The binder covers a mixed surface on the mercuric resistance operon regulatory protein from Kribbella: a proline-containing loop, a neighbouring patch of small side chains, and an acidic stretch with a histidine in its midst.

Target sequence: MRTSELAGQAGVNTETLRYYERRGLLTEPPRTSGGYRDYPSAAVELLRLIKRAQELGFTLDEVDELLHLDTGGPDSCDAARSLAEHRRADLADRIRDLQRMHDSLAELVVTCDLPRADRRCALLDALDHRPEAT

The starting design is a 93-residue minibinder that meets this surface with two helices.

Starting sequence: GLEAEEERVKKALAKDRYTVLGTKKRYKKYMKKLNRKEKEAKAMGEEGRKEVKRIRAKKKYARRSKRNLVRYYGARAKKLEARLREVERKLRQ

This is the structural model for those sequences.
Amino acid sequence: MRTSELAGQAGVNTETLRYYERRGLLTEPPRTSGGYRDYPSAAVELLRLIKRAQELGFTLDEVDELLHLDTGGPDSCDAARSLAEHRRADLADRIRDLQRMHDSLAELVVTCDLPRADRRCALLDALDHRPEAT
Amino acid sequence: GLEAEEERVKKALAKDRYTVLGTKKRYKKYMKKLNRKEKEAKAMGEEGRKEVKRIRAKKKYARRSKRNLVRYYGARAKKLEARLREVERKLRQ
């Protein structure tokens, strides 16, 4: 399949696809006699794997490491499990941060239900607040 | 029919060849990166000993993974090549 077809099937734009090739994650196929890249269906599977790993918060270096873990043998499974556990812990931290942000905004929205006497808005004041010098 | 079989075998062969090609290329690049990082960690002397051990373990896993994948998909590709030759021979009859 052509590059645009591959990108469409994997749900990425062509620039992202080319970036993964430059990083060595997505394999460039042999060109046809007409000079086109002709990607087999395995390229869709690989690109979807790379995309899913990035959505889970793996860095491209961690994706590179995942692609070198074979599905054979207990040692390969243990290494993949350890990498996934580390990523899961990072995700838990990010969820807690996002929850705190959500709760802070919910509190600010409640303050906007108060009568506006002077054109001030607590939400806008909080967003305009300068970072504290620390 | 034989024409449908030919197309199916060609597609399967292209898939396995792509997997072998990608496995070899990613391995070469990853191993080059790990070799560089190992050299840097060795230069740190005692402070780098734990990192050297970790990198060597990663190299061992990567080497085994590359060998297993190339062997498996390479063998499948060879069987598909033989099947393709048989199908093409029958189509010429």

All structures and effects described here come from computation, not from experiment. Each mutant is built on and compared with the baseline, the best design up to that point. Mutations are always in the binder.

## Mutant 1: K15I, R26W, Y30H

In helix 1, Lys15 forms a salt bridge with target Glu45, Arg26 hydrogen-bonds to target Thr27, and Tyr30 rests against target Glu65 and His68. Following these mutations, the complex shows greatly impaired predicted binding. No reliable pose emerges, and the damage cannot be assigned to any one change.

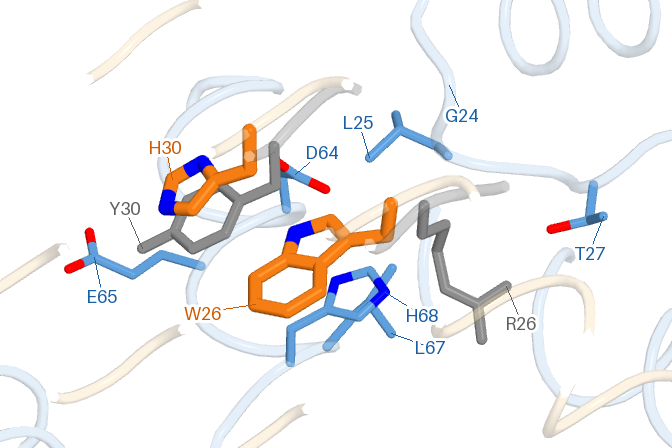
R26W and Y30H, with old side chains in gray, new ones in orange and target residues, including Leu25, Thr27 and His68, in blue. In every panel, a dashed line is a polar contact in that particular model; the discussion ignores those that don't recur across predictions.

## Mutant 2: K15Q, Y18F, R26V

Lys15 and Arg26 change along with Tyr18, which lies across target Pro29, Pro40, Ala42 and Ala43 and hydrogen-bonds to the backbone of target Thr27. This variant's predicted binding is far weaker than the baseline's. Its placement is uncertain, but removing the side chains that bond to Thr27 may contribute.

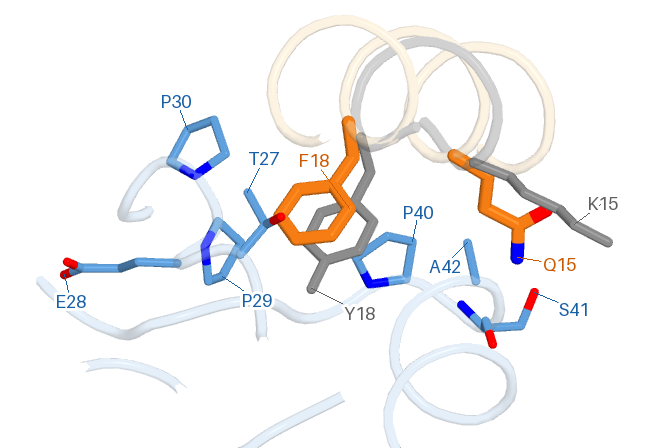
Y18F and K15Q, overlaid on the baseline pose, near target Thr27, Pro29, Pro40 and Ala42.

## Mutant 3: Y30F

Tyr30, against target Glu65 and His68, loses only its hydroxyl. Relative to the baseline, Y30F is predicted to favor complex formation, and it is carried forward. Phe30 keeps both partners and adds target Asp64, suggesting that the ring does the useful work and sits better without a polar tip.

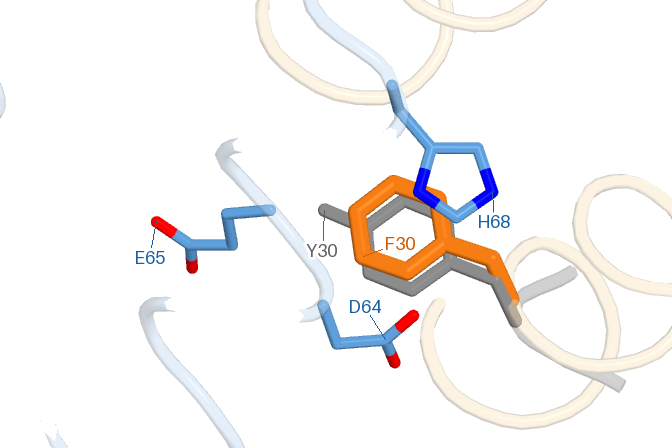
Y30F beside target Asp64, Glu65 and His68.

## Mutant 4: Y18I, R26N, K29W

Tyr18 and Arg26 both hold target Thr27, while Lys29 hydrogen-bonds to the backbone of target Arg23. With these mutations, the binder is expected to grip far worse. The model finds no dependable arrangement, perhaps because helix 1 gives up several polar anchors at once.

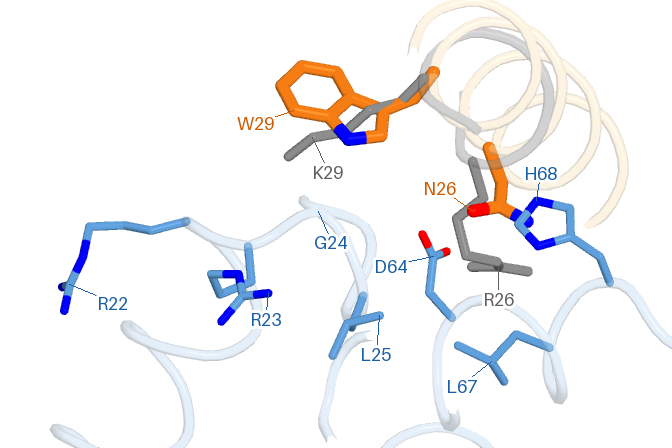
R26N and K29W, overlaid on the baseline pose, near target Arg22, Arg23, Leu25 and His68.

## Mutant 5: K25D, K33I, R64L

Lys25 grazes target Thr27 and Glu28, Lys33 pairs with target Asp61 and Asp64, and Arg64 in helix 2 pairs with target Asp75. Following the mutations, modelled binding is severely impaired. No clear pose remains. Each change removes positive charge near a target acid, a plausible shared cause.

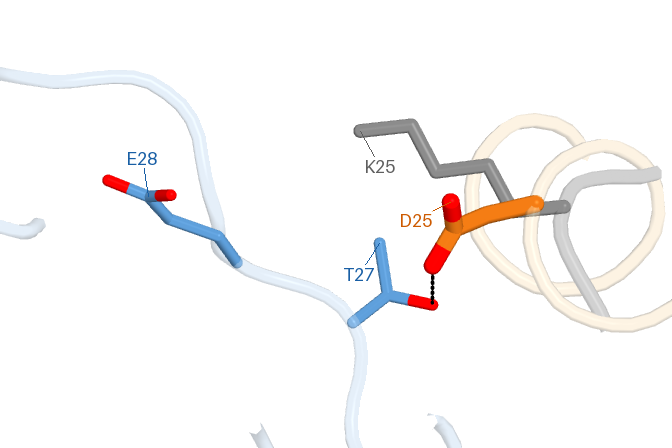
K25D beside target Thr27 and Glu28.

## Mutant 6: R26H, Y61F, L69V

Arg26 touches target Leu25, Thr27 and Leu67, Tyr61 leans on target Leu69 and Ala79, and the binder's own Leu69 has no consistent partner. Binding of this variant is computed to be much weaker than the baseline's. Histidine may lack the reach of Arg26, but without a trustworthy structure that is conjecture.

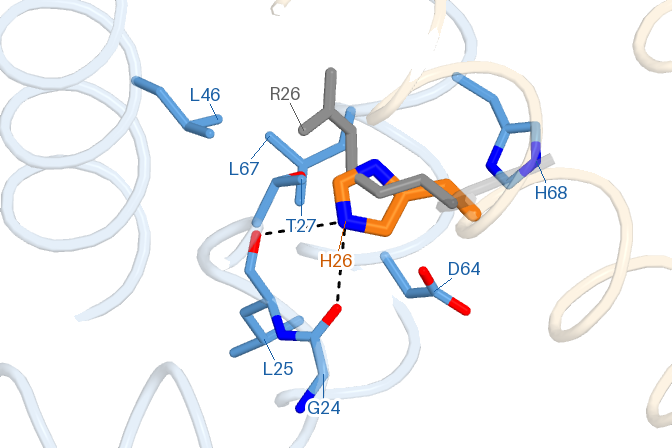
R26H among target Leu25, Thr27, Leu67 and His68.

## Mutant 7: N68H

Asn68 in helix 2 hydrogen-bonds to target Asp70. In the prediction, N68H seems to leave complex formation about unchanged, so the baseline stays. The histidine only brushes Asp70, while binder Lys29 gains contact with target Gly24. The original bond may be dispensable, or its loss offset.

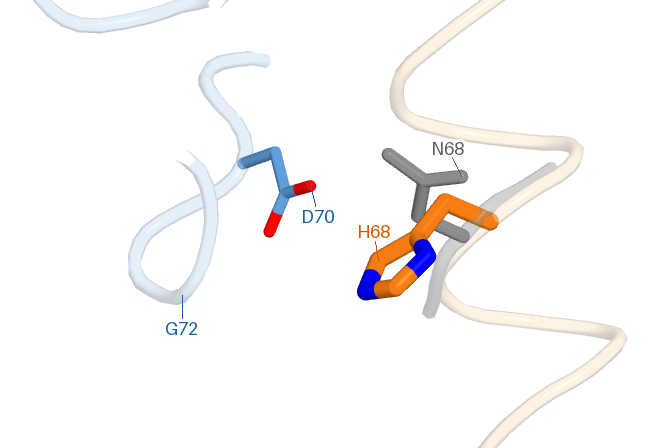
N68H near target Asp70 and Gly72.

## Mutant 8: K58Y

Lys58 in helix 2 lies along target Glu65 and forms a salt bridge with it. With K58Y, the predicted grip is far worse. The binder cannot be placed with confidence; a bulky, neutral ring is probably a poor substitute for a flexible cation here.

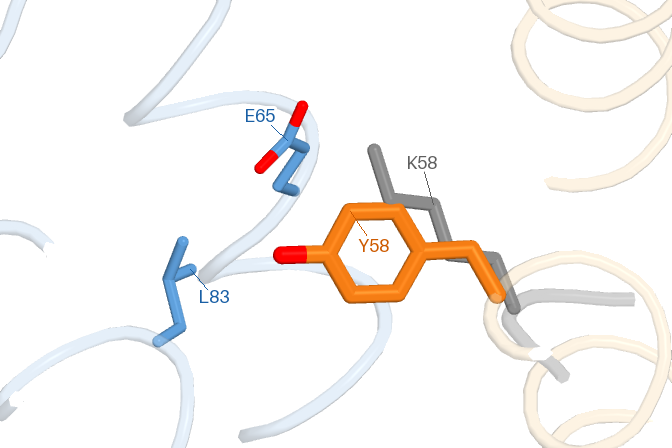
K58Y near target Glu65 and Leu83.

## Mutant 9: Y18V

Tyr18 spans the target's proline and alanine patch and bonds to the backbone of target Thr27. Following Y18V, predicted binding falls sharply, leaving no convincing pose. Valine can neither cover that breadth nor make the bond, and it suits helices less well, any of which could matter.

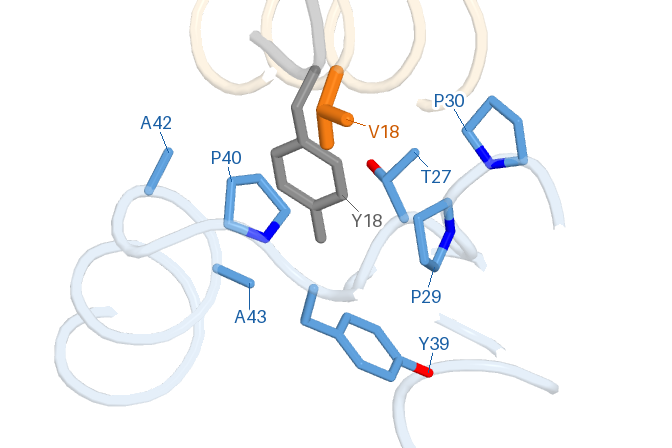
Y18V, overlaid on the baseline pose, facing target Thr27, Pro29, Pro40, Ala42 and Ala43.

## Mutant 10: K58R

This mutation keeps the charge that Lys58 presents to target Glu65. The variant's predicted binding is weaker than the baseline's. Arg58 retains the salt bridge but no longer nestles against Glu65, and binder Leu21 loses target Pro30. Side-chain shape apparently matters here as well as charge.

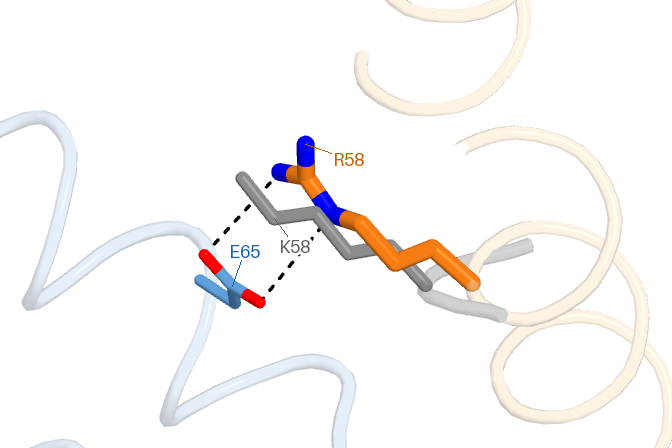
K58R opposite target Glu65.

## Mutant 11: G22L, K29N, Y61F

Gly22 skims target Thr27, Lys29 bonds to the backbone of target Arg23, and Tyr61 contacts target Leu69 and Ala79. Relative to the baseline, the set is predicted to strongly disfavor complex formation. Crowding at position 22 or lost reach at 29 could be responsible, but the pose is too uncertain to tell.

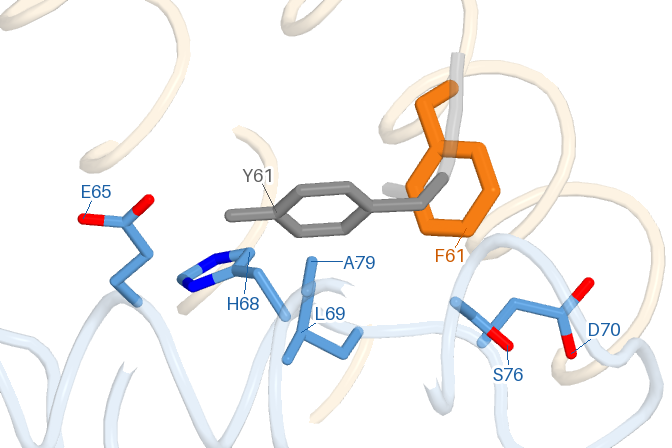
Y61F near target His68, Leu69 and Ala79.

## Mutant 12: K15Y

Lys15 touches target Ala42 and pairs with target Glu45. With K15Y, the binder is predicted to grip better, and this becomes the baseline. Tyr15 lies over target Ser41, Ala42 and Glu45 and hydrogen-bonds to the glutamate. Broader coverage, with a polar link preserved, likely outweighs the lost salt bridge.

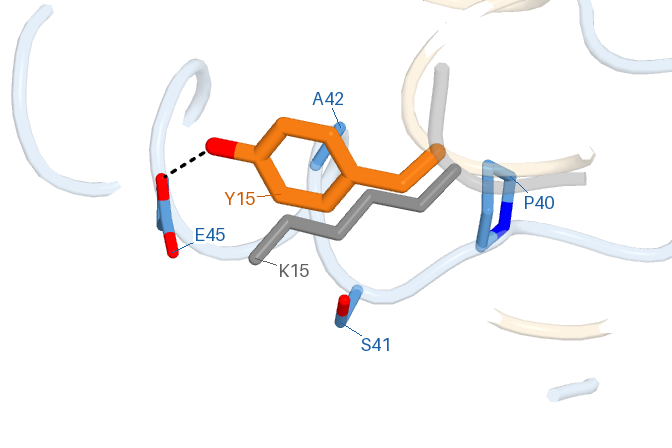
K15Y against target Ser41, Ala42 and Glu45.

## Mutant 13: L21M

Leu21 in helix 1 rests on target Thr27. Following L21M, computed binding is essentially unchanged, and leucine is retained. Methionine makes the same contact, so either nonpolar chain seems adequate.

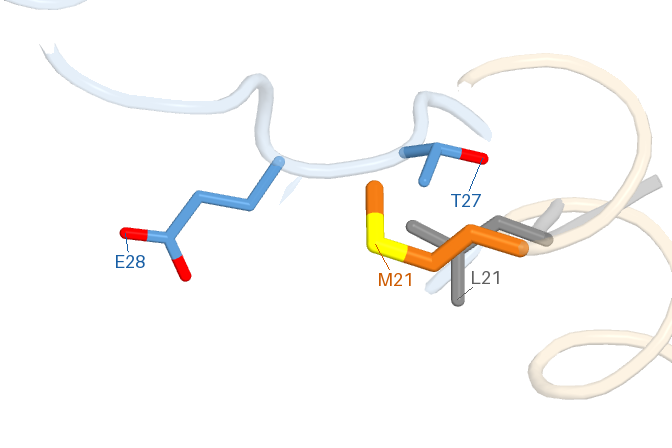
L21M beside target Thr27 and Glu28.

## Mutant 14: F30V

Phe30 sits against target Asp64, Glu65 and His68. The F30V variant is predicted to bind far more weakly than the baseline. It yields no well-defined complex, probably because a short, branched side chain cannot fill the space the ring occupied.

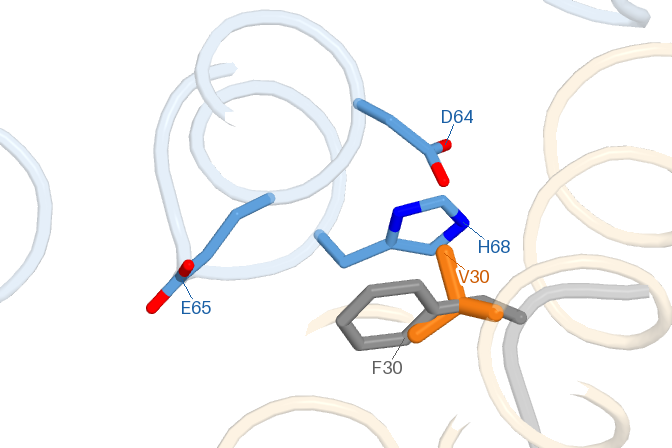
F30V, overlaid on the baseline pose, facing target Asp64, Glu65 and His68.

## Mutant 15: Y27Q, Y61R, L69H

Tyr27 makes a backbone hydrogen bond to target His68, Tyr61 now only grazes target His68 and Leu69, and binder Leu69 lacks a stable partner. Relative to the baseline, these mutations are predicted to favor complex formation, and all three are kept.

Gln27 preserves the backbone bond and also settles against target His68. Arg61 lies along target Leu69 and Ala79 and forms a salt bridge with target Asp75, with which binder Arg64 also pairs again. His69 meets target Asp70, while binder Ser65 loses that contact. Better charge pairing around Asp75 is a plausible explanation, though no mutation is tested alone.

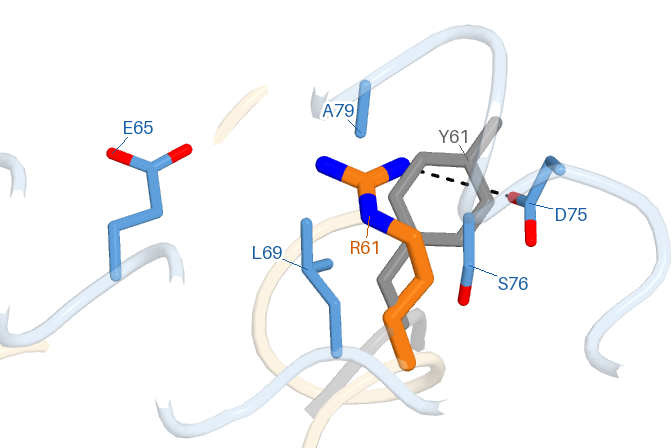
Y61R near target Leu69, Asp75 and Ala79.

## Mutant 16: F30I, A62V, R64M

Phe30 and Ala62 both touch target His68, and Arg64 engages target Asp75 and Ser76. With these mutations, the modelled grip is much worse, and no credible pose results. Branched side chains around His68 and the loss of a charge pair are both possible causes.

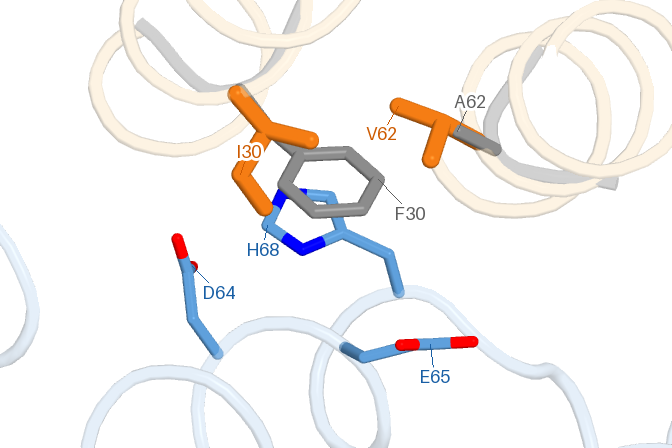
F30I and A62V, overlaid on the baseline pose, around target Asp64, Glu65 and His68.

## Mutant 17: F30L, R61A, A62L

Phe30 and Ala62, both on target His68, change together with Arg61, a partner of target Asp75. Following the mutations, predicted binding is heavily impaired. Leu62 still meets His68, but Leu30 hardly reaches it and Ala61 has no lasting contact. Binder Lys33 also loses its bridge to target Asp64, among other shifts that suggest the disturbance spreads beyond the mutated sites.

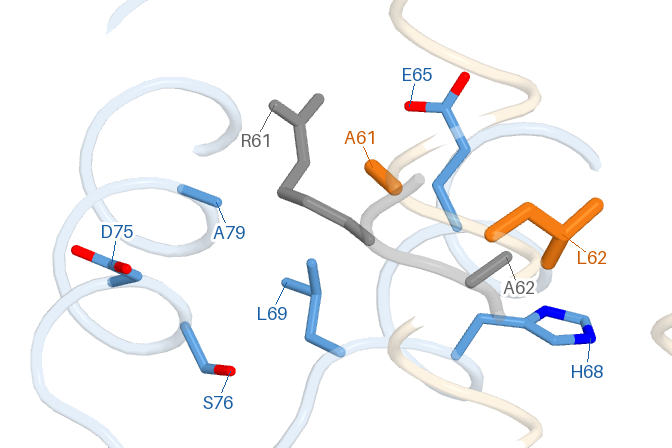
R61A and A62L near target His68, Leu69, Asp75 and Ala79.

## Mutant 18: G22H

Gly22 in helix 1 makes only glancing contact with target Thr27. The G22H variant's computed binding is weaker than the baseline's. His22 reaches target Leu25, Leu26, Thr27 and Leu46 and forms new hydrogen bonds. However, binder Arg26 rearranges and loses its bond to Thr27, and both it and binder Gln27 lose their backbone bonds to target His68. The added contacts seem to displace more valuable ones.

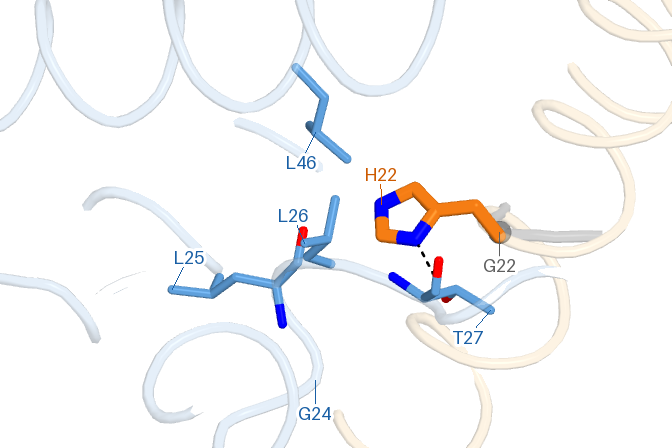
G22H among target Leu25, Leu26, Thr27 and Leu46.

## Mutant 19: R26Q

Arg26 lies against target Leu25 and hydrogen-bonds to its backbone, as well as to target Thr27 and His68. Relative to the baseline, R26Q is predicted to disfavor complex formation. Gln26 keeps those bonds but not the packing against Leu25, and binder Lys29 loses its bond to target Arg23. Arginine's long chain probably contributes beyond hydrogen bonding.

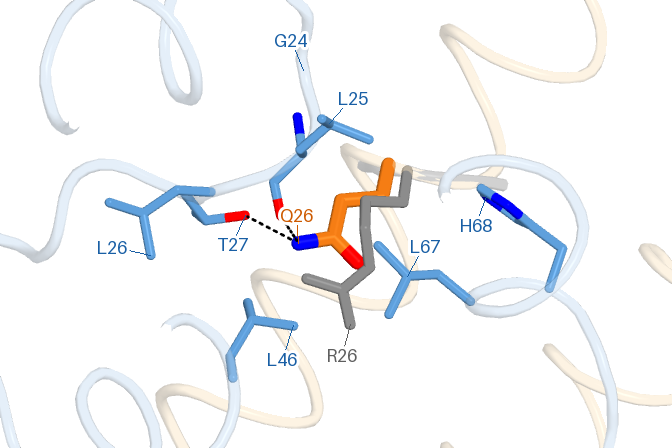
R26Q near target Leu25, Thr27 and His68.

## The resulting design

The best design is mutant 15, which carries K15Y, Y27Q, Y30F, Y61R and L69H. Its predicted binding is far better than that of the starting design, and its interface is modelled with confidence.

Final sequence: GLEAEEERVKKALAYDRYTVLGTKKRQKKFMKKLNRKEKEAKAMGEEGRKEVKRIRAKKKRARRSKRNHVRYYGARAKKLEARLREVERKLRQ

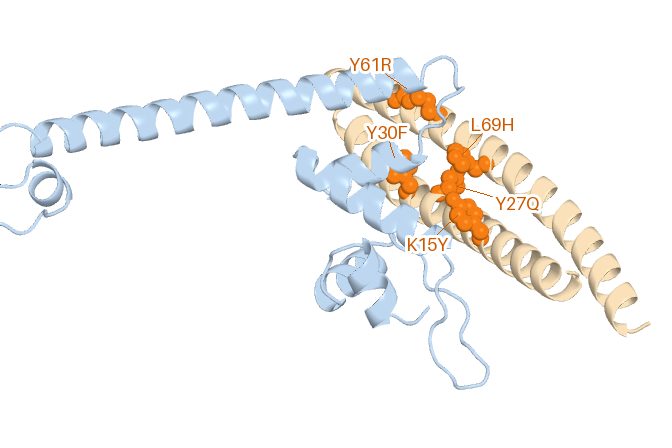
The final complex, with the target in pale blue, the binder in pale orange and side chains that differ from the start as orange spheres.

## What the predictions favor

On helix 1, the predictions favor aromatic side chains: Tyr15 over target Ala42 and Glu45, Tyr18 across the proline and alanine patch, and Phe30 against target Asp64, Glu65 and His68. Arginine is preferred at binder position 26, where it links target Leu25 and Thr27 with the His68 region.

Facing the acidic stretch, they favor long, positively charged side chains: Lys33 for target Asp61 and Asp64, Lys58 for target Glu65, and Arg61 and Arg64 for target Asp75. Of these, only position 58 is tested alone, and there even arginine falls short of lysine.

The models tolerate methionine at binder position 21 and histidine at 68. They argue against shrinking the rings at 18 or 30 to valine, stripping positive charge opposite the acidic stretch, and adding bulk at Gly22, even when that creates new contacts.